# Designing an antibody Fv against a plasmid stabilization protein

The target is a plasmid stabilization protein from Pseudomonadota.

Target sequence: MRLVQWSNDALDDLEKQIVHIAMDNATAARQVAKRIRETGDALKEFATGRPGRVSGTYEKSVNRLPYIIVYALNDGDTVLTILRVVHTARNWPEDDWPER

Starting Fv, numbered sequentially along each chain: VH: QVQLLESGGGLVQPGRSLRLSCAASGFTSSNFYIHWVRQPPGKGLEWVSGSDVDESKTVYADSVKGRFTISRDSAKNSLHLQMNSLRVEDTALYYCAKFGFTVNVENFDVIPEFIWGQGTMVTVSS VL: AIRMTQSPSSLSASVGDRVTITCRASQSIDKYVNWYQQKPGKAPNLLIYAASSLQSGVPSRFSGSGSGTDFTLTISSLQPEDFATYYCQQDGLSPYTFGGGTKVEIK

The predicted pose of the binder on its target:
């Protein structure tokens, strides 16, 4: 298994999404954070992302949510660093948030 | 070092207006949410309203809806609570509080972060 | 809005006593309850978040439990500095409402 690390930029991205959602619904914000974390941590087993928009990076979609995890691997694929958490539709409508 | 300082409290007659300010310093990001919470003398805490400092999203308690309005100063260092049609029951110490979340890097807990000001007193009396 | 019903409204206890304060939500809020301590003339301090997680720097005699609608704060051995008013707050769904408070008096 490879080591998964979360960069400060990725953690800041995550906190921004949490605060934005928590204006109305902090329970939903926590569920989104959990889903993003689980998607990133699952990459330790197999890095299933696509080549990213930036050379040397990969992107993994968060299932059923409008987020992409951007990551990079070291030489030898022993360390995976999550670089960014990106909202795919910048103005995602609130009525499309996951229910329950 | 995030710090919050309330101002603008005072004695006013019922039906009049008052404007409270919350001055914030030490903020380096927009990852937070500002509450107004009030406490009548000798009584409990009551949530009043909240706003995103980055965006003009606002939420109000039913007891103040339509009378109180949050706004931002264009300088982005302060948030204001405009209180119109004041009633005796609005008498309270008004706190400004930062509410946000941080992520614990070791266990990924989402931890609430509350930073409170010292409060500004509003007295509504004939 | 979600109502938080806190009991008792006040209690008196001796140093060393075990004190239990309860909070009931008007609808399920999972584990998203915070507990605060407020001393006279000061802003509230966070003790417990997510029903049972102890905030950094809070003495281990404080503990919390519960999920769904029923929550408790326990002080295992009351100390003189624990004279204060305690509040629960839900932070699951805006508006993030508080309980009515419990005043703890030490005799």
């Amino acid at each position: 298994m490879r080591l998964v690390q979360w960069s400060n930029d990725a953690l800041d991205d995550l906190e921004k999404q949490i605060v934005h959602i928590a204006m109305d619904n902090a329970t939903a914000a926590r569920q989104v954070a959990k889903r993003i974390r689980e998607t990133g941590d699952a990459l330790k087993e197999f890095a299933t992302g696509r080549p990213g928009r930036v050379s040397g990076t990969y992107e993994k979609s968060v299932n059923r949510l409008p987020y992409i995890i951007v990551y990079a691997l070291n030489d030898g694929d022993t360390v995976l660093t999550i670089l960014r958490v990106v909202h795919t539709a910048r103005n995602w409508p609130e009525d499309d948030w996951p229910e329950r | 070092q995030v710090q919050l300082l309330e101002s603008g409290g005072g004695l006013v007659q019922p039906g009049r207006s008052l404007r409270l300010s919350c001055a914030a310093s030490g903020f380096t990001s927009s990852n937070f949410y500002i509450h107004w919470v009030r406490q009548p003398p000798g009584k409990g805490l009551e949530w009043v309203s909240g706003s995103d400092v980055d965006e003009s999203k606002t939420v109000y308690a039913d007891s103040v809806k339509g009378r109180f309005t949050i706004s931002r100063d264009s300088a982005k260092n302060s948030l204001h609570l405009q209180m119109n049609s004041l009633r005796v029951e609005d008498t309270a110490l008004y706190y400004c509080a930062k509410f946000g979340f941080t992520v614990n890097v070791e266990n990924f807990d989402v931890i609430p972060e509350f930073i409170w000001g010292q409060g500004t007193m509003v007295t509504v009396s004939s | 809005a979600i109502r938080m019903t806190q009991s008792p409204s006040s209690l008196s206890a001796s140093v060393g006593d075990r004190v239990t304060i309860t909070c009931r939500a008007s609808q399920s809020i999972d584990k998203y309850v915070n507990w605060y301590q407020q001393k006279p003339g000061k802003a509230p301090n966070l003790l417990i978040y997510a029903a049972s997680s102890l905030q950094s720097g809070v003495p281990s005699r404080f503990s919390g439990s519960g999920s769904g609608t029923d929550f408790t704060l326990t002080i295992s051995s009351l100390q003189p500095e624990d004279f204060a008013t305690y509040y629960c707050q839900q932070d699951g769904l805006s508006p993030y409402t508080f309980g009515g408070g419990t005043k703890v008096e030490i005799k």

All structures and binding effects described here are computed predictions, not measurements.

## Heavy N31L

The first variant puts leucine at heavy N31, a CDR-H1 residue resting against target K16. Predicted affinity declines, so the starting design remains the baseline. Leucine still touches target K16, while a backbone hydrogen bond to target R37 passes from heavy F108 to heavy N107. A polar side chain may be better suited to life beside the charged lysine.

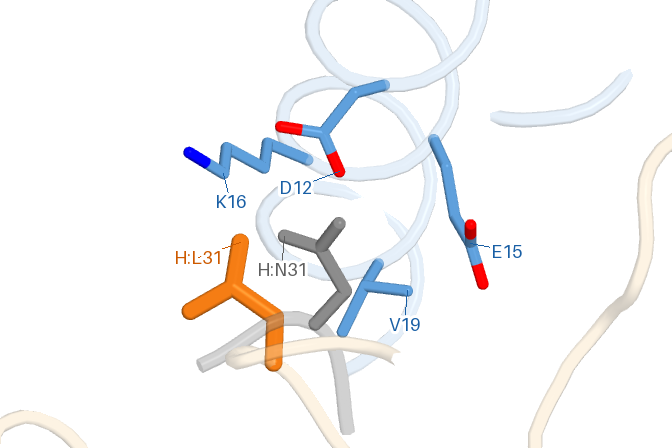
Heavy N31L, with the old side chain gray, the new one orange, and target D12, E15, K16 and V19 blue. Here and below, any dashes link polar atoms that lie close in one sampled model; the discussion ignores those that don't recur across predictions.

## Heavy F108W and light D91Q

Heavy F108 in CDR-H3, which lies against target W6 and R37, becomes tryptophan. Light D91 in CDR-L3, which forms a salt bridge and a backbone hydrogen bond with target R30, becomes glutamine. The Fv is now predicted to bind less readily, and both replacements are dropped. Its placement is uncertain, and either extra bulk or lost charge could be responsible.

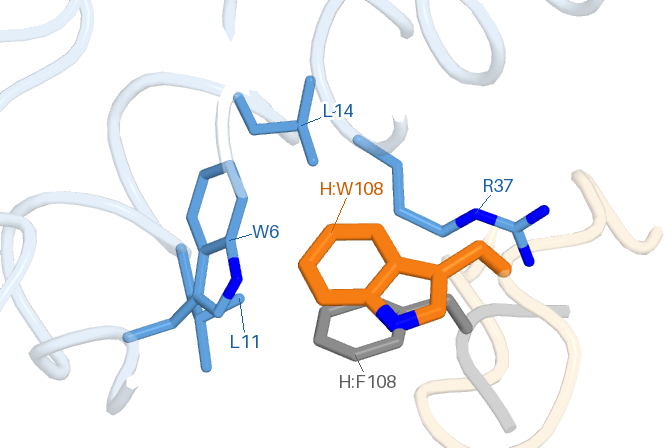
Heavy F108W with target W6, L11, L14 and R37.

## Light Y32R and light Y96L

Arginine replaces light Y32 in CDR-L1, which touches target T27 and R30. Leucine replaces light Y96 in CDR-L3, which hydrogen-bonds to the backbone of target A22 and A26. Against the baseline, this variant likely loses heavily on predicted binding and is discarded. No reliable complex emerges, and the effects of removing the two tyrosines cannot be separated.

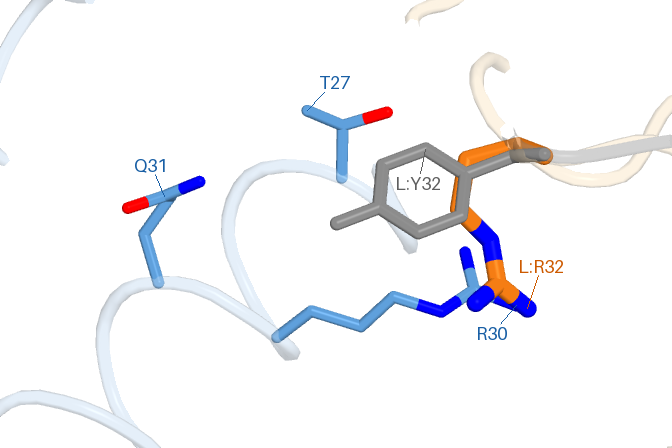
Light Y32R, overlaid on the earlier design's pose, with target T27, R30 and Q31.

## Heavy S51T

Heavy S51 in CDR-H2, which only grazes target M23, becomes threonine. This has essentially no effect on modelled binding, and serine stays. The added methyl group makes no closer contact. Heavy F108 loses its backbone hydrogen bond to target R37, suggesting that this bond is dispensable.

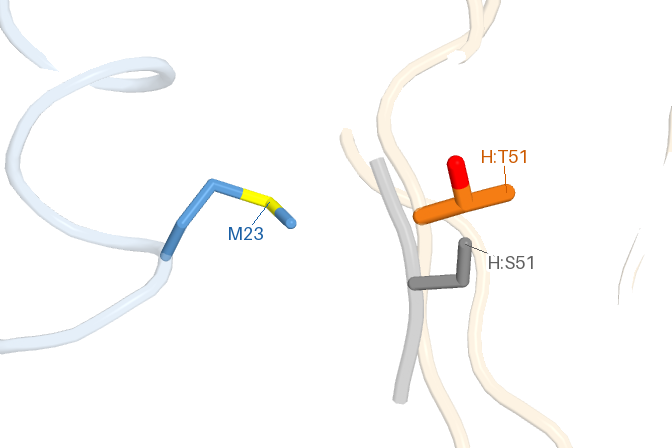
Heavy S51T with target M23.

## Heavy K57H and heavy V103I

Histidine replaces heavy K57 in CDR-H2, which touches target M23 and forms a salt bridge with target D24. Isoleucine replaces heavy V103 in CDR-H3, whose backbone hydrogen-bonds to target E15. Interaction with the target is expected to be largely unaffected, so the baseline stands.

Histidine keeps the methionine contact but loses the salt bridge. Isoleucine keeps the backbone bond and adds packing against target L14 and E15. A loss and a gain may cancel, or both may be minor.

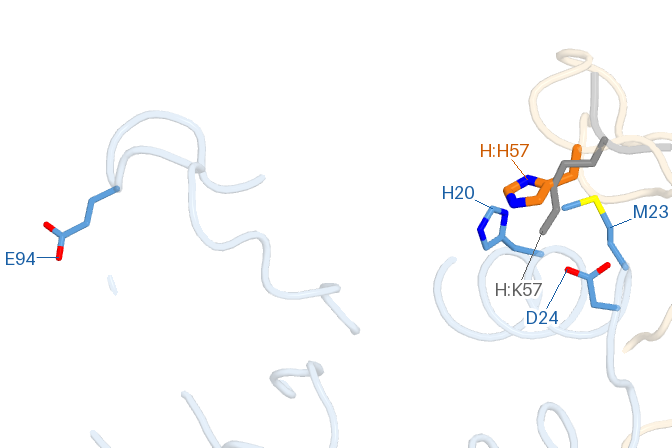
Heavy K57H with target H20, M23, D24 and E94.

## Heavy F108P

Proline replaces the heavy F108 ring that meets target W6 and R37. The result is a predicted affinity loss, and phenylalanine is retained. The variant cannot be placed with confidence. Proline both removes aromatic surface and restricts the backbone, and either change could spoil the fit of CDR-H3.

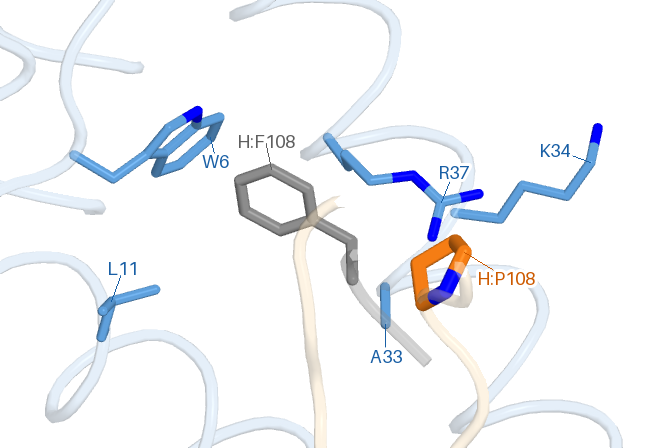
Heavy F108P, superimposed on the earlier design's pose, with target W6, L11, A33, K34 and R37.

## Heavy Y33A

Heavy Y33 in CDR-H1, which leans on target M23, is cut back to alanine. Computed affinity holds roughly steady, and the baseline is unchanged. Alanine merely brushes target V19 and M23, but heavy D52 and S56 gain hydrogen bonds to target H20. These may compensate for the missing ring.

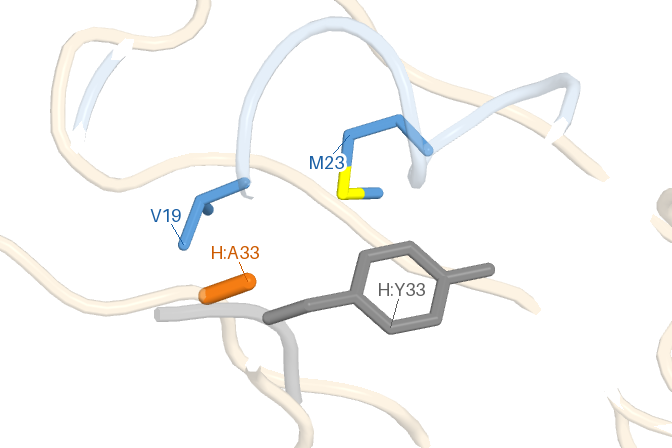
Heavy Y33A with target V19 and M23.

## Heavy Y33H and light D91R

Heavy Y33, beside target M23, becomes histidine, while light D91, the salt-bridge partner of target R30, becomes arginine. The Fv is predicted to bind far less readily, and the pair is rejected. There is no dependable structure to inspect. Repulsion between the new arginine and target R30 is plausible, especially since heavy position 33 tolerates alanine, but histidine may also contribute.

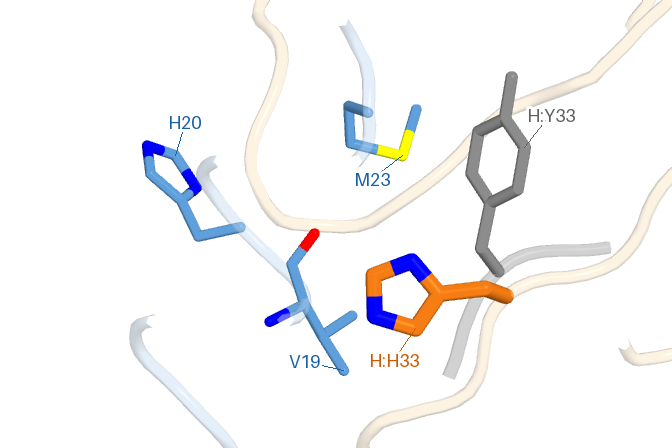
Heavy Y33H, laid onto the earlier design's pose, with target V19, H20 and M23.

## Light G92D and light Y96I

Aspartate replaces light G92 in CDR-L3, whose backbone hydrogen-bonds to that of target A26 and T27. Isoleucine replaces light Y96, which bonds to the backbone of target A22 and A26. In the predictions, this variant likely trails the baseline by a wide margin and is set aside. Its binding geometry is unresolved. Either replacement could disturb the close approach of CDR-L3 to the target's main chain.

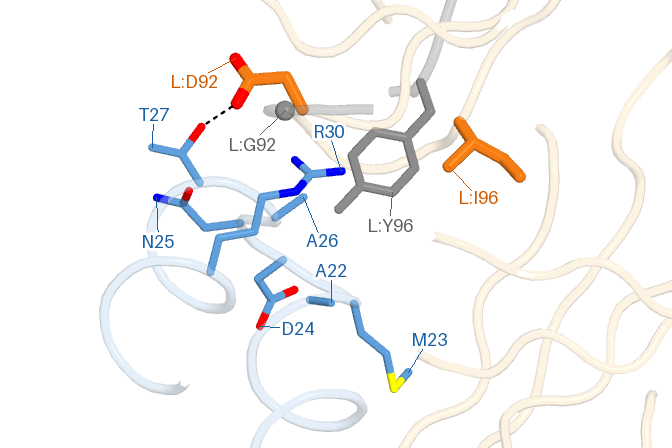
Light G92D and Y96I with target A22 through T27 and R30.

## Light Y96K

Light Y96, which also rests its ring on target A26, now changes alone, to lysine. This greatly weakens predicted binding, so tyrosine stays. Although no trustworthy pose results, the loss belongs to this position. A flexible, charged chain probably cannot imitate a rigid ring that presents a hydroxyl to the target backbone.

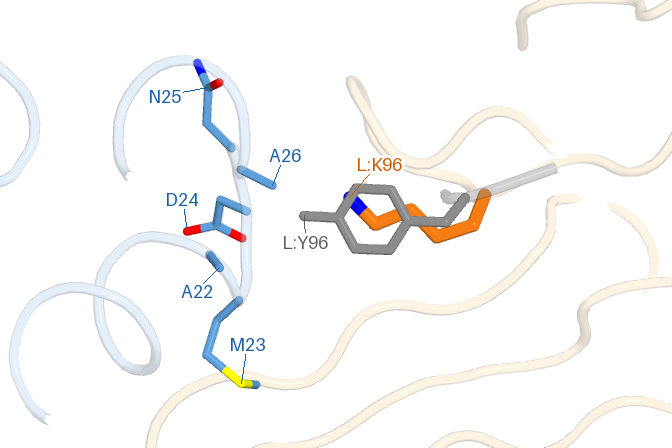
Light Y96K, overlaid on the earlier design's pose, with target A22 through A26.

## Heavy V105P

Heavy V105 in CDR-H3, scarcely in contact with target L11, becomes proline. Interaction with the target is predicted to be favoured, and this variant becomes the baseline. Proline settles against target L11, while heavy F108 gives up its backbone bond to target R37. The ring probably improves hydrophobic contact and may also steady the loop in a suitable shape.

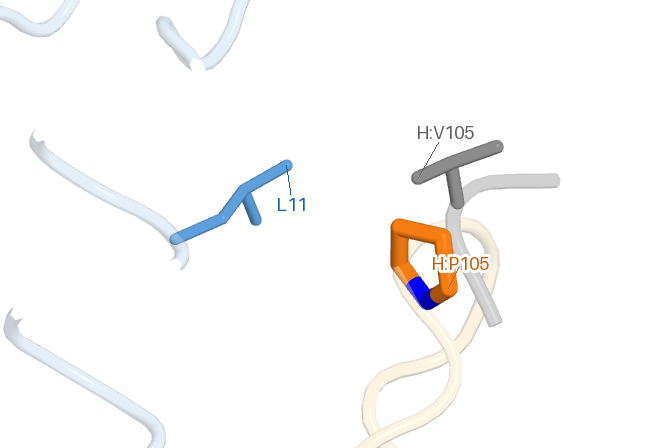
Heavy V105P with target L11.

## Heavy Y33F and light Y96H

Phenylalanine replaces heavy Y33 at target M23, and histidine replaces light Y96 at target A22 and A26. The result is a large predicted affinity loss, and neither is kept. The complex is too uncertain to read. Histidine may be too short to reproduce the hydrogen bonds of light Y96, consistent with the other losses at that position, although its effect is not isolated.

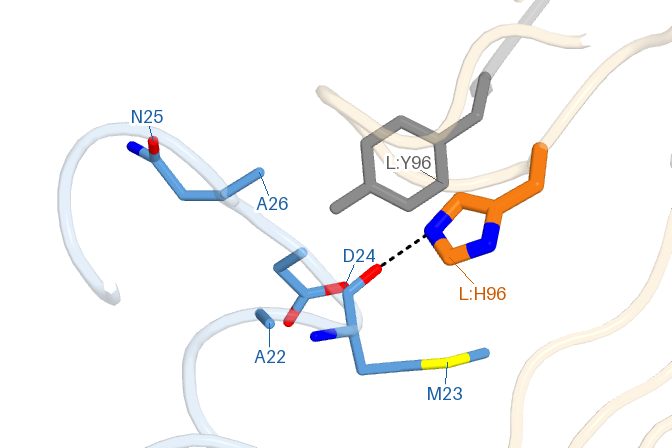
Light Y96H with target A22 through A26.

## Heavy D109G

Heavy D109 in CDR-H3, which has no persistent target contact, becomes glycine. Modelled affinity declines, and aspartate remains. Heavy N31 gains a hydrogen bond to the backbone of target D12, and heavy V103 reaches target L14, so the contacts do not explain the loss. Glycine may make the loop too flexible.

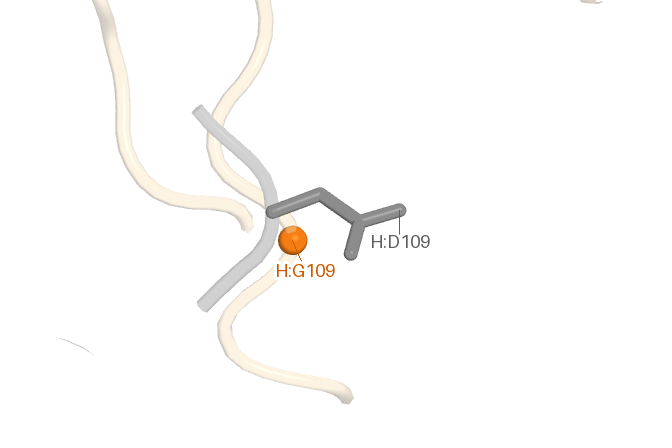
Heavy D109G, with no target residue near enough to draw.

## Light G92Y

Tyrosine replaces light G92, the glycine paired with the backbone of target A26 and T27. The Fv is now expected to bind less readily, so glycine is kept. Tyrosine lies against target T27, but the hydrogen bonds at this position disappear. Having no side chain probably lets glycine bring the two backbones together.

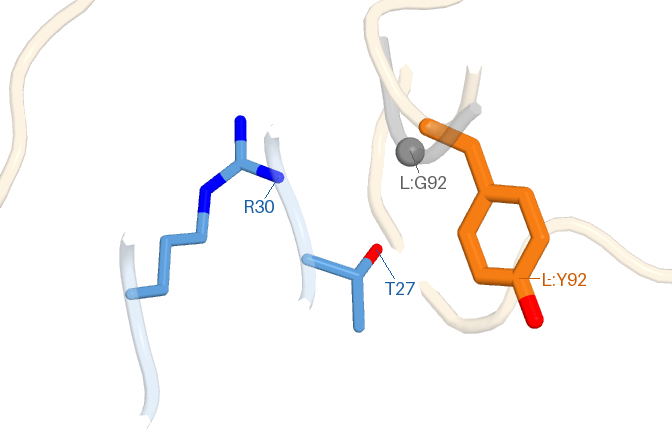
Light G92Y with target T27 and R30.

## Heavy E55V and light S94N

Valine replaces heavy E55 in CDR-H2, which makes no lasting target contact. Asparagine replaces light S94 in CDR-L3, which touches target D24 and shares a backbone hydrogen bond with it. Against the baseline, this variant likely wins on predicted binding, and both replacements are carried forward.

Asparagine preserves the serine's contacts, and valine still makes no steady contact. Elsewhere, heavy Y33 gains a hydrogen bond to target D24, and the heavy V110 backbone gains one to target R30. Heavy N31 and K57 lose their packing against target K16 and M23, respectively. The benefit may come from a small resettling of the interface, and neither replacement can claim it alone.

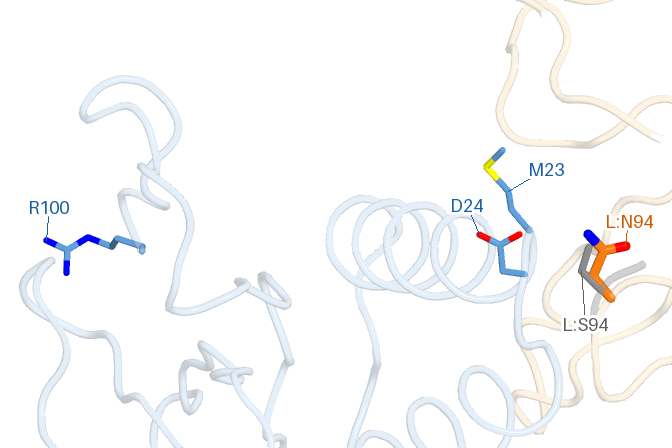
Light S94N with target M23, D24 and R100.

## Light Y32L

Light Y32, which lies against target R30 in this baseline, becomes leucine. This weakens computed binding and is not adopted. Leucine touches target A26 and T27 instead. Light Y96 gains a hydrogen bond to the target M23 backbone, but bonds from heavy Y33, light D91 and light G92 to target D24, R30 and A26, respectively, are lost. A flat aromatic face probably supports the arginine better and helps align the nearby bonds.

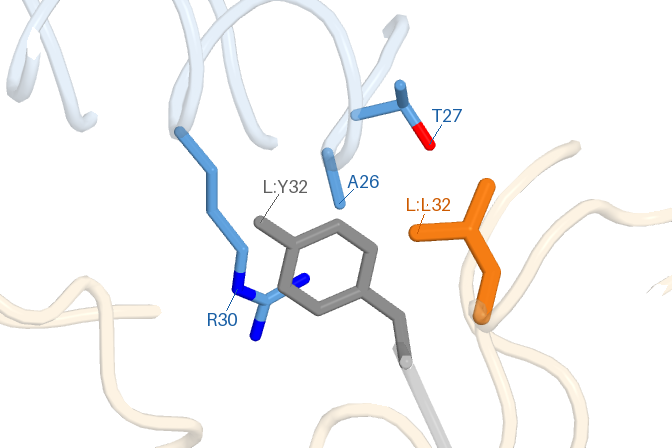
Light Y32L with target A26, T27 and R30.

## Heavy Y33D and heavy V110Q

Aspartate replaces heavy Y33, which contacts target M23 and D24. Glutamine replaces heavy V110 in CDR-H3, which sits against target I18 and R30. Interaction is predicted to be strongly disfavoured, and the baseline stands. No credible pose is available. Aspartate might repel target D24, and polar glutamine might suit target I18 poorly, but their contributions are inseparable.

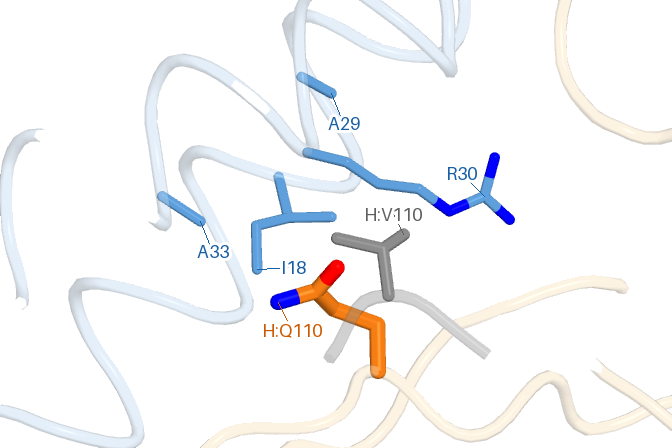
Heavy V110Q with target I18, A29, R30 and A33.

## The final design and what the target wants

The best design carries heavy E55V, heavy V105P and light S94N. Its modelled interface is confident, and its predicted binding is far better than that of the starting Fv.

Final sequences: VH: QVQLLESGGGLVQPGRSLRLSCAASGFTSSNFYIHWVRQPPGKGLEWVSGSDVDVSKTVYADSVKGRFTISRDSAKNSLHLQMNSLRVEDTALYYCAKFGFTVNPENFDVIPEFIWGQGTMVTVSS VL: AIRMTQSPSSLSASVGDRVTITCRASQSIDKYVNWYQQKPGKAPNLLIYAASSLQSGVPSRFSGSGSGTDFTLTISSLQPEDFATYYCQQDGLNPYTFGGGTKVEIK

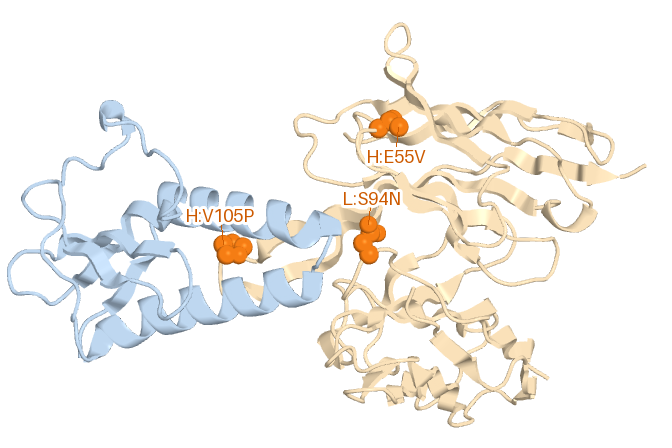
The final complex, with the target pale blue, the binder pale orange, and side chains that differ from the start as orange spheres.

The predictions favour a CDR-L3 that follows the target backbone from A22 to T27, with glycine at light 92 and, above all, tyrosine at light 96. Around target R30, they favour an aromatic ring at light 32 and probably an acid at light 91, though the latter is changed only in pairs. Light N94 and heavy V55 are supported as a combination.

In CDR-H3, the predictions favour proline at heavy 105 against target L11 and phenylalanine at heavy 108 against target W6, L11, L14 and R37. Nonpolar heavy F101, V103 and V110 complete the packing, and heavy D109 is preferred to glycine despite making no steady contact.

Heavy positions 33, 51, 57 and 103 tolerate some replacements without a predicted gain. The changes to avoid are removing the rings at light 32, light 96 or heavy 108, adding bulk at light 92, placing leucine at heavy 31 and, more tentatively, setting like charges against target R30 or D24.